Designing a nanobody against an archaeal PepSY domain protein

The target is a PepSY domain-containing protein, or possibly one domain of it, from an unclassified member of the Nitrososphaerota.

Target sequence: MTNSMIIDASRAKEIAARFLEQYHSILSIKEPILENGIWKVEIQVSSLGGHVKTVSINAKTGTIFEYF

The binder is a nanobody of 117 residues, numbered sequentially along the chain rather than by an antibody scheme.

Starting sequence: QVQLQESGGGLVQAGGSLRLSCAASGSIDADSVTGWYRQAPGKQRELVAVIPSGRAREADSVKGRFTISRDNAKNTVYLQMDSLRPEDTAVYYCNAFLTPGGIKTYWGQGTQVTVSS

Backbone model:
């Protein structure tokens, strides 16, 4: 019997993208970094100059912990 | 599924305050990201405030005047709007973004806020 204990980087990217595309045009998504059970997903938005948004995702649950 | 019901909108004079409520039905909880968005006639919908499981964040245009908060026992998210200005006039929408068990997004029907000078 096997339970997945954490989501992977690909799922973290998907969650962050699906959240941000409701409000932004996404230019690129950097490879997520896992720190202390939290995925940090940096996403460049806008077509000029790019603003970087960071979505922090709980690696066990996939819930968004923080957004800025 | 989940239904979101906004309340608390209305007509208020500039400088006044309103508190919006977003009550959720169904299986929404503290693990959701709930937000308030607004749309004035002829304008694009814009983010006002969002409260994920961690730190809440308000948009720069309302920072210091609006505060988002959550009462998990009541399954309700609030937007406290102080120092209201005519440019805050819009339909305010509640939104929930859920990830456990798949990615799901829910929108309320909206509540009108009108700020008169």
């Amino acid at each position: 019997m096997t339970n997945s204990m954490i989501i992977d980087a690909s799922r973290a990217k998907e969650i962050a993208a699906r959240f941000l595309e409701q409000y932004h045009s996404i230019l690129s998504i950097k490879e997520p970094i896992l720190e202390n059970g939290i995925w940090k997903v940096e996403i460049q938005v806008s077509s000029l100059g790019g603003h970087v948004k960071t979505v922090s995702i709980n690696a066990k649950t996939g819930t968004i912990f923080e957004y800025f | 599924q989940v239904q979101l019901q906004e309340s608390g909108g209305g007509l208020v004079q500039a400088g006044g305050s309103l508190r919006l409520s977003c009550a959720a039905s169904g299986s929404i909880d503290a693990d959701s990201v709930t937000g308030w968005y607004r749309q004035a006639p002829g304008k694009q919908r814009e983010l006002v405030a969002v409260i994920p499981s961690g730190r809440a964040r308000e948009a720069d245009s309302v920072k210091g005047r609006f505060t988002i908060s959550r009462d998990n026992a009541k399954n309700t998210v609030y937007l406290q709007m102080d120092s209201l200005r005519p440019e805050d006039t819009a339909v305010y929408y509640c939104n929930a973004f859920l990830t456990p068990g798949g990615i799901k997004t829910y929108w309320g029907q909206g509540t009108q806020v009108t700020v008169s000078s």

The site on the target combines a helix (R11, E14, I15, R18, F19, Q22), the loop after it (Y23), another loop (T61 to I64) and a strand (F65 to F68). At the start, the binder's CDR3 lies against the helix and reaches the target's G62 to I64, while CDR2 runs along the strand. CDR1 touches the target's F19, T63 and I64, and framework residues meet its Y23 and Y67.

All the structures and outcomes here are computed predictions about the interface, not measurements. Each trial mutates the binder and is compared with the parent sequence, the best design up to that point.

What does T99→S + P100→S, in CDR3, do to the predicted strength of the complex? It strengthens it. S99 still rests on the target's I15 and hydrogen-bonds to the G62 backbone, though the bond to T63 goes. S100 only grazes the loop where proline leaned on the target's T63. The binder's S53 loses its backbone pairing with the target's I64, but the backbone of G101 gains a hydrogen bond to the target's R11. A more flexible CDR3 may allow that bond, though neither mutation can be credited alone. Both enter the parent sequence.

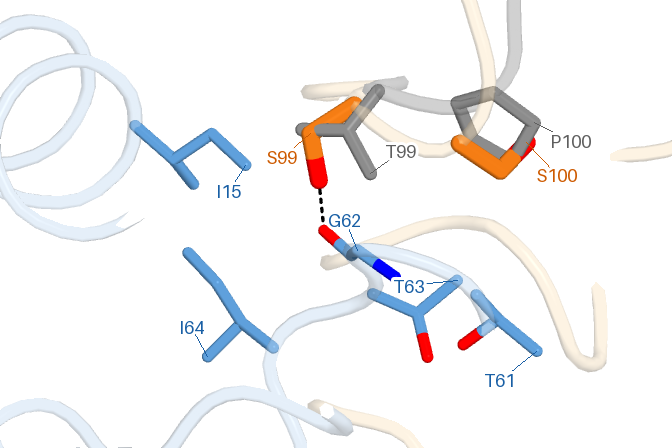
T99→S + P100→S beside the target's I15 and T61 to I64, with old side chains in gray, new ones in orange and target residues in blue. In every panel, a dashed line is a polar contact in that particular model; the text goes by what most predictions agree on, which may be fewer bonds.

Does G102→N, in CDR3, make the modelled association less stable? No, stability is about the same. Asparagine, like glycine, only brushes the target's R11, and elsewhere the binder's V50 slips off the target's Y67. The added side chain seems to find little to do, and G102 stays.

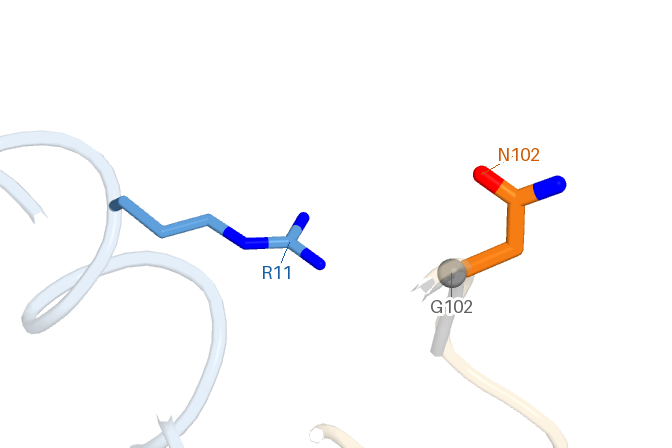
G102→N near the target's R11.

Is the R57→Y + F97→L variant predicted to bind worse? Yes, far worse, with no reliable placement on the target. In the parent sequence, R57 of CDR2 lies against the target's F68, and F97 of CDR3 sits among its I15, R18, F19 and I64. Leucine may underfill that largely hydrophobic patch, but the tyrosine could also be responsible.

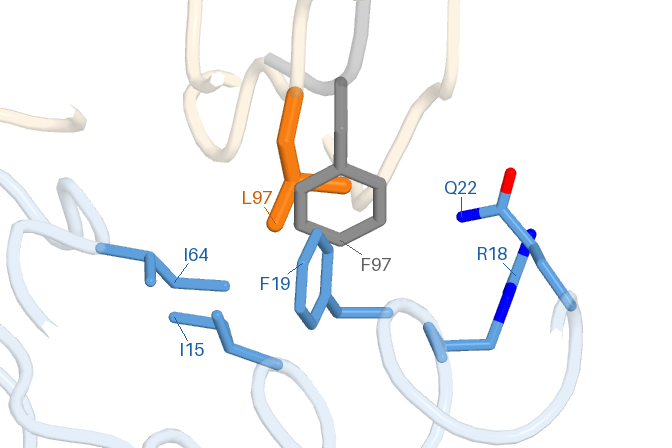
F97→L among the target's I15, R18, F19, Q22 and I64.

What does I103→T, in CDR3, do to the computed strength of the complex? It weakens it. Isoleucine spans the target's R11, E14, I15 and R18, whose side chains all offer nonpolar carbon, even the charged ones. Threonine hydrogen-bonds to R11 but keeps its packing only with R18, and the bond from the binder's G101 to R11 disappears. The new polar contact apparently fails to repay these losses.

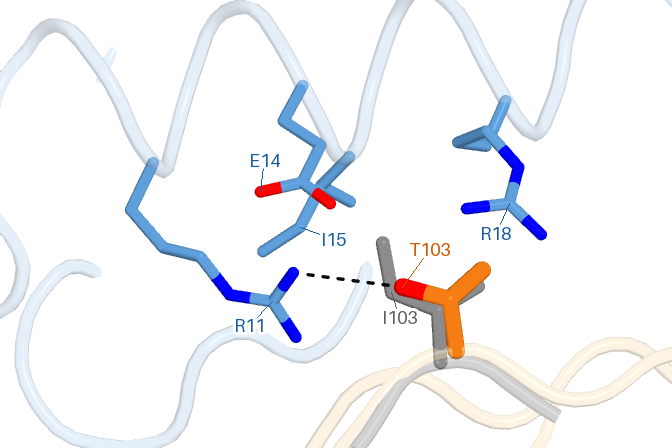
I103→T against the target's R11, E14, I15 and R18.

Does R55→K + S99→L make the predicted association less stable? Yes, much less. In CDR2, one marginal contact with the target's strand replaces another. L99 lies against the target's I15 and G62 but has no hydroxyl to bond with the G62 backbone. The binder's G101 also lets go of the target's R11, although S53 pairs with I64 again. The lost CDR3 bonds are a plausible cause, but the two mutations are not separated.

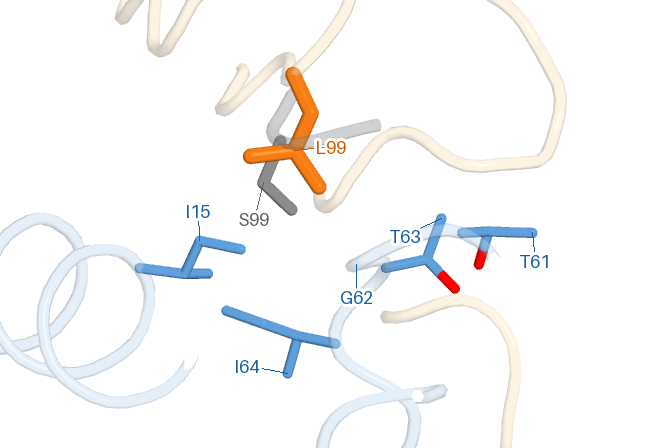
S99→L beside the target's I15 and T61 to I64.

Is the A30→S variant, altered in CDR1, expected to bind worse? No, about equally. Neither residue makes a lasting contact with the target, so the hydroxyl has no partner there. The binder's V50 loses touch with the target's Y67 at no evident cost, and A30 stays.

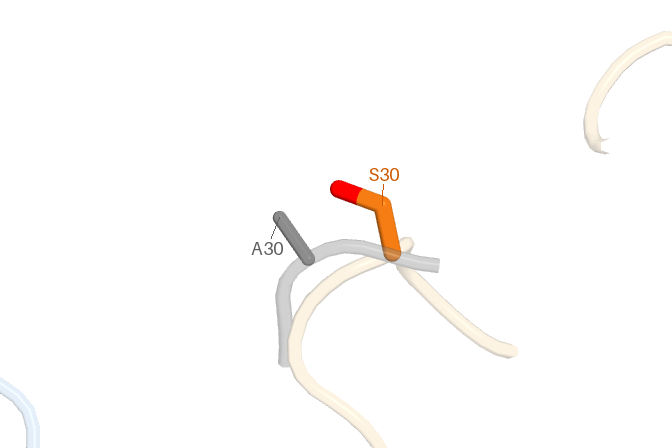
A30→S, with no target residue close enough to draw.

What does G101→N + T105→G, both in CDR3, do to the modelled complex? It weakens it greatly, leaving no trustworthy binding position. G101 supplies the backbone bond to the target's R11, while T105 only skims its Q22. Glycine may permit a turn that suits asparagine less well, or losing threonine may loosen the loop.

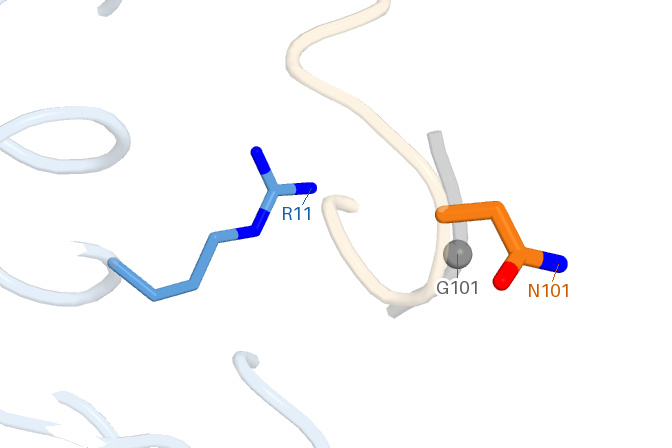
G101→N near the target's R11.

Does N95→G + F97→W, also in CDR3, make the computed association less stable? Yes, far less, and the binder has no well-defined place on the target. Glycine cannot supply the hydrogen bond from N95 to the target's Q22. Tryptophan may be too bulky for the space between the target's helix and I64, though either change could explain the result.

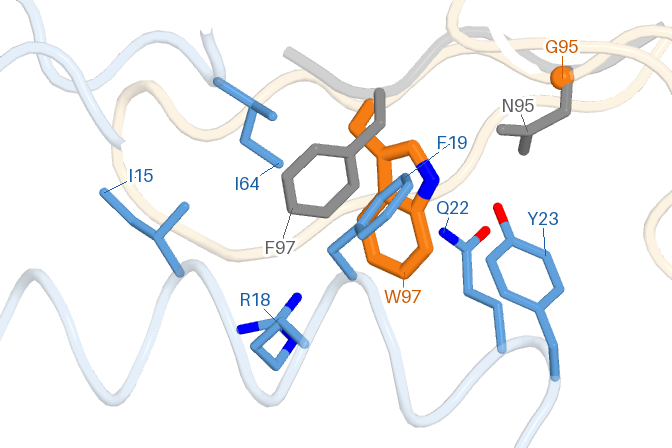
N95→G + F97→W overlaid on the parent sequence's pose, with the target's I15, R18, F19, Q22, Y23 and I64.

Is the T34→L variant, altered in CDR1, predicted to bind worse? No, better. Neither threonine nor leucine has a steady contact with the target, so the contacts do not explain the gain. Leucine might improve the nanobody's own packing behind its binding loops, but that is conjecture. L34 joins the parent sequence.

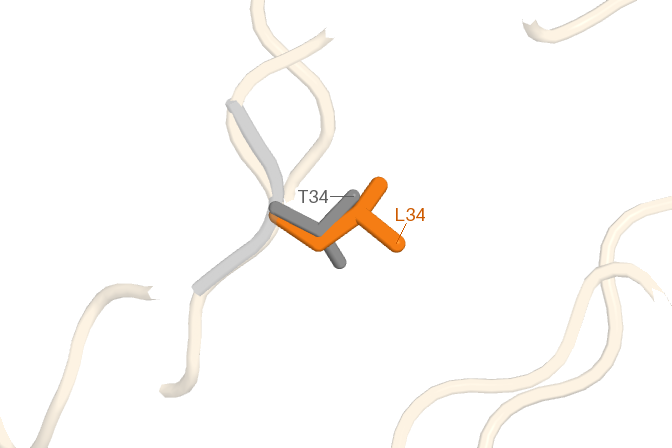
T34→L, with no target residue near enough to show.

What does F97→Q do to the predicted strength of the complex? It weakens it sharply, and no dependable arrangement emerges. This time position 97 changes alone. A flexible polar amide replaces the ring that lies against the target's I15, R18, F19 and I64, which suggests that this patch needs a well-fitting hydrophobic partner.

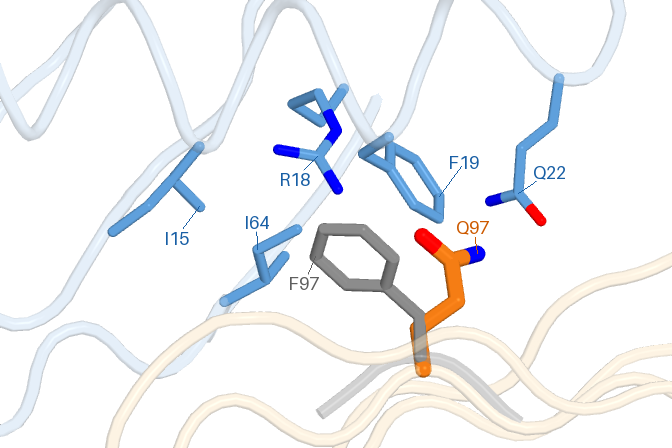
F97→Q overlaid on the parent sequence's pose, with the target's I15, R18, F19, Q22 and I64.

Does S99→H + S100→N make the modelled association less stable? Yes, much less. H99 gives up the target's I15 and the bond to G62. It instead lies on G62 and T63, bonds to the T61 backbone, and reaches R11 through its own backbone. N100 hardly meets the target's T61. Elsewhere, the binder's V50 gains the target's F19, and S53 pairs with I64. New contacts need not mean a better interface, and these may reflect a CDR3 pushed out of its preferred seat.

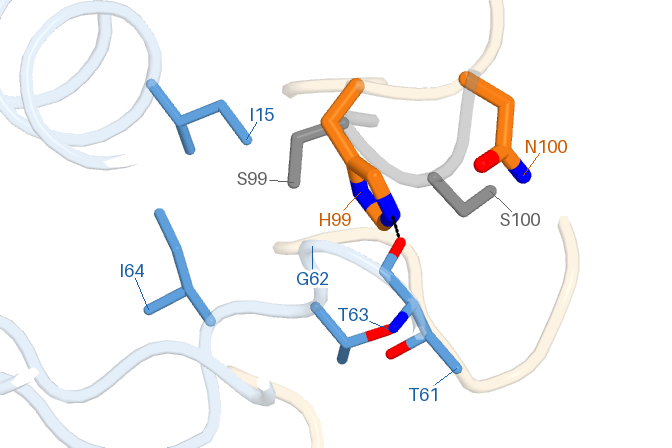
S99→H + S100→N beside the target's I15 and T61 to I64.

Is the D31→I + R57→K variant expected to bind worse? No, about equally. In CDR1, I31 drops aspartate's contact with the target's T63, but neighbouring S32 takes it over and bonds to the I64 backbone, as does S53. K57 keeps the target's F68 and adds Y67, its long chain suiting aromatic rings much as arginine's does. The changes seem to balance, and neither is kept.

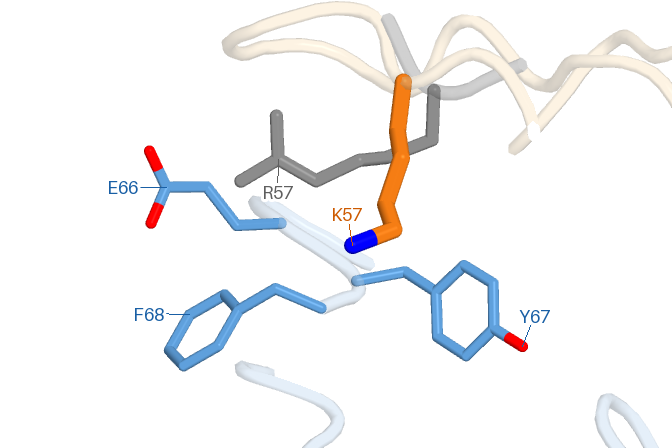
R57→K beside the target's E66, Y67 and F68.

What does S99→R do to the computed strength of the complex? It weakens it severely, with no credible docked structure. Serine fits against the target's I15 while bonding to the G62 backbone. A long, charged arginine probably cannot fit there, and it may also be repelled by the target's nearby R11.

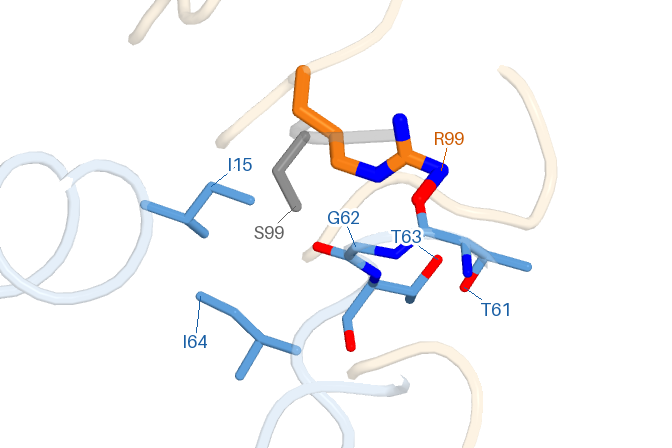
S99→R beside the target's I15 and T61 to I64.

Does D31→N + G54→D make the predicted association less stable? Yes, it does. N31 touches the target's T63 just as aspartate does. In CDR2, however, D54 loses glycine's backbone pairing with the target's F65, and R57 comes away from F68. Aspartate may distort the loop along the strand, although a cost from N31 cannot be excluded.

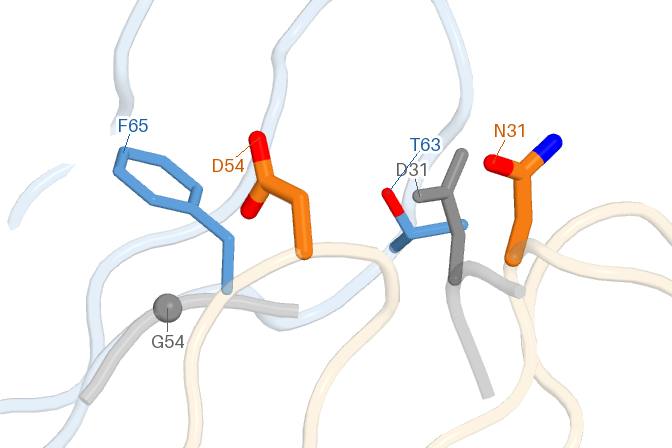
D31→N + G54→D with the target's T63 and F65.

Is the I103→P variant predicted to bind worse? Yes, far worse. Proline keeps the target's I15 and R18 but no longer reaches R11 or E14, and the binder's G101 again loses its bond to R11. As with threonine, less of the helix is covered, and proline's rigid backbone may add strain.

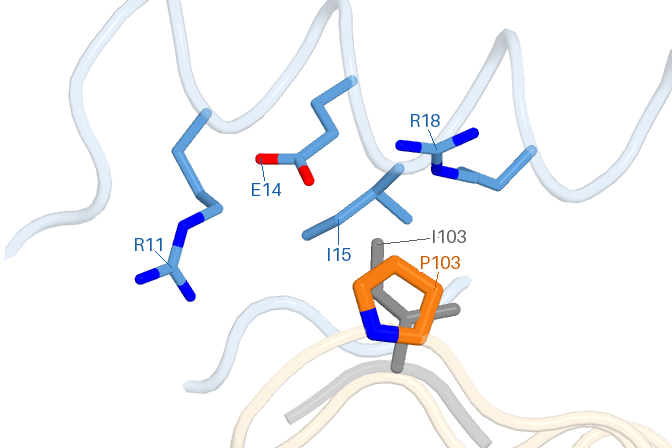
I103→P against the target's R11, E14, I15 and R18.

What does P52→R + I103→D do to the modelled complex? It weakens it greatly, and the binder cannot be placed with confidence. P52 of CDR2 rests on the target's I64 and F65, and I103 covers part of its helix. Both mutations put charge where nonpolar packing was, and aspartate also comes near the target's E14. Their separate costs are unknown.

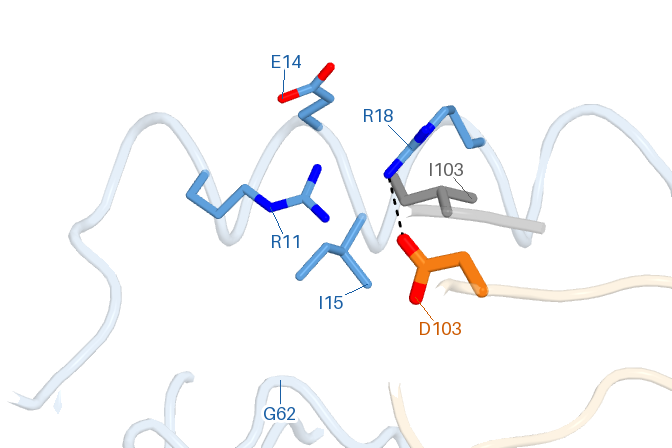
I103→D with the target's R11, E14, I15, R18 and G62.

Does D31→N + S99→T make the computed association less stable? Yes, it becomes less stable. N31 keeps the target's T63, and T99 keeps both I15 and the bond to G62. Farther away, the binder's Y37 and S53 gain hydrogen bonds to the target's Y23 and I64, while V50 and R57 lose their packing on Y67 and F68. That lost aromatic packing might matter, but the local contacts single out neither mutation.

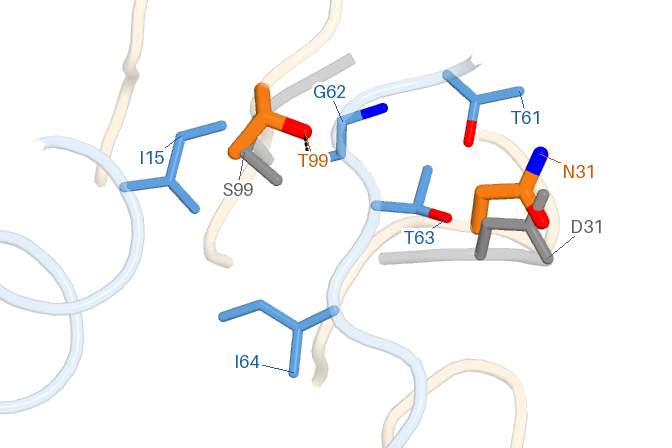
D31→N + S99→T, with the target's I15 and T61 to I64.

Is the P52→I variant expected to bind worse? No, better. Isoleucine retains proline's contacts with the target's I64 and F65 and extends to Y67. The hydrogen bond to the F65 backbone now comes from the binder's R55 instead of G54. Fuller coverage of this hydrophobic stretch is a likely reason for the gain, and I52 enters the parent sequence.

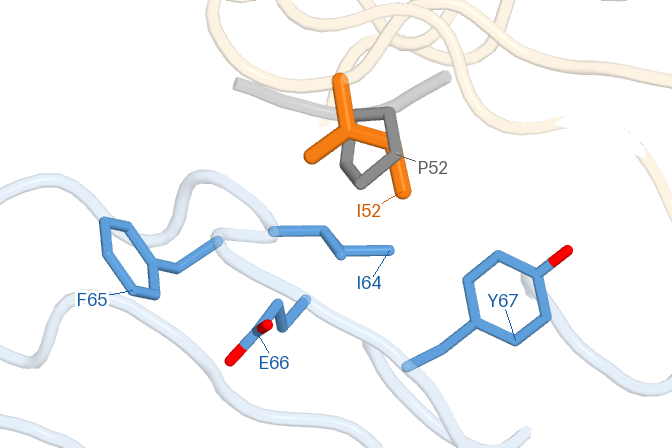
P52→I against the target's I64, F65, E66 and Y67.

What does S99→R do to the predicted strength of the complex now that I52 is present? It again weakens it severely, leaving no reliable pose. The change in CDR2 apparently does nothing to make room for arginine where serine meets the target's I15 and G62.

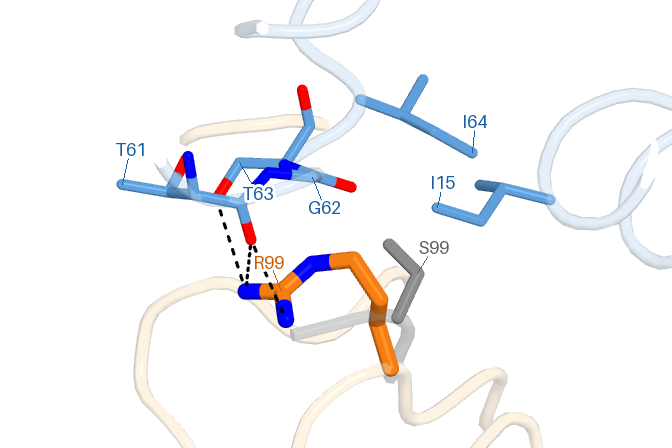
S99→R in the I52 background, beside the target's I15 and T61 to I64.

The best design overall carries T34→L + P52→I + T99→S + P100→S. It is predicted to bind far better than the starting design, and its interface is modelled with confidence.

Final sequence: QVQLQESGGGLVQAGGSLRLSCAASGSIDADSVLGWYRQAPGKQRELVAVIISGRAREADSVKGRFTISRDNAKNTVYLQMDSLRPEDTAVYYCNAFLSSGGIKTYWGQGTQVTVSS

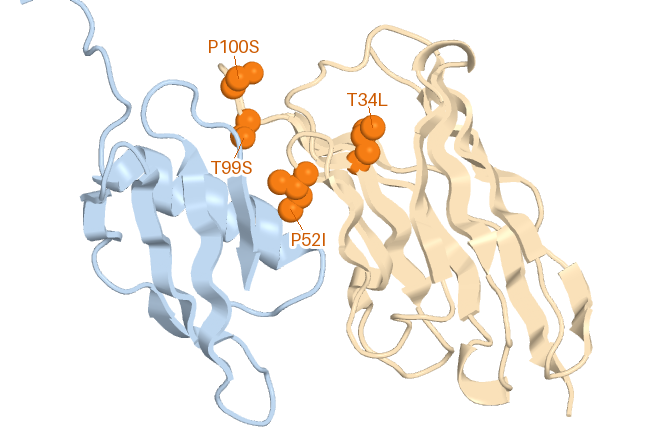
The whole final complex, with the target in pale blue, the binder in pale orange and side chains that differ from the start as orange spheres.

So what does this target want from a binder? The predictions favor hydrophobic cover along both its helix and its strand. That means phenylalanine at binder position 97 against the target's I15, R18, F19 and I64, isoleucine at 103 across its R11 to R18, and isoleucine at 52 against its I64, F65 and Y67. The binder's V33, L47 and V50 extend that cover, and leucine is favored at 34 despite making no steady contact.

Around this core, the predictions favor a small serine at binder position 99, bonded to the target's G62 backbone, with S100 beside it and G101 reaching the target's R11. In the final model, the binder's R55 bonds to the target's F65 backbone, while N95 and framework residues Y37, Q44, R45 and W107 hold the target's Q22 and Y23, though none of these is tested alone.

The predictions argue against a polar replacement for the binder's F97, threonine or proline at 103, and arginine at 99. Other bulky residues at 99, charge at 52 or 103, and replacing G54 or G101 also look risky, though that evidence comes only from paired mutations.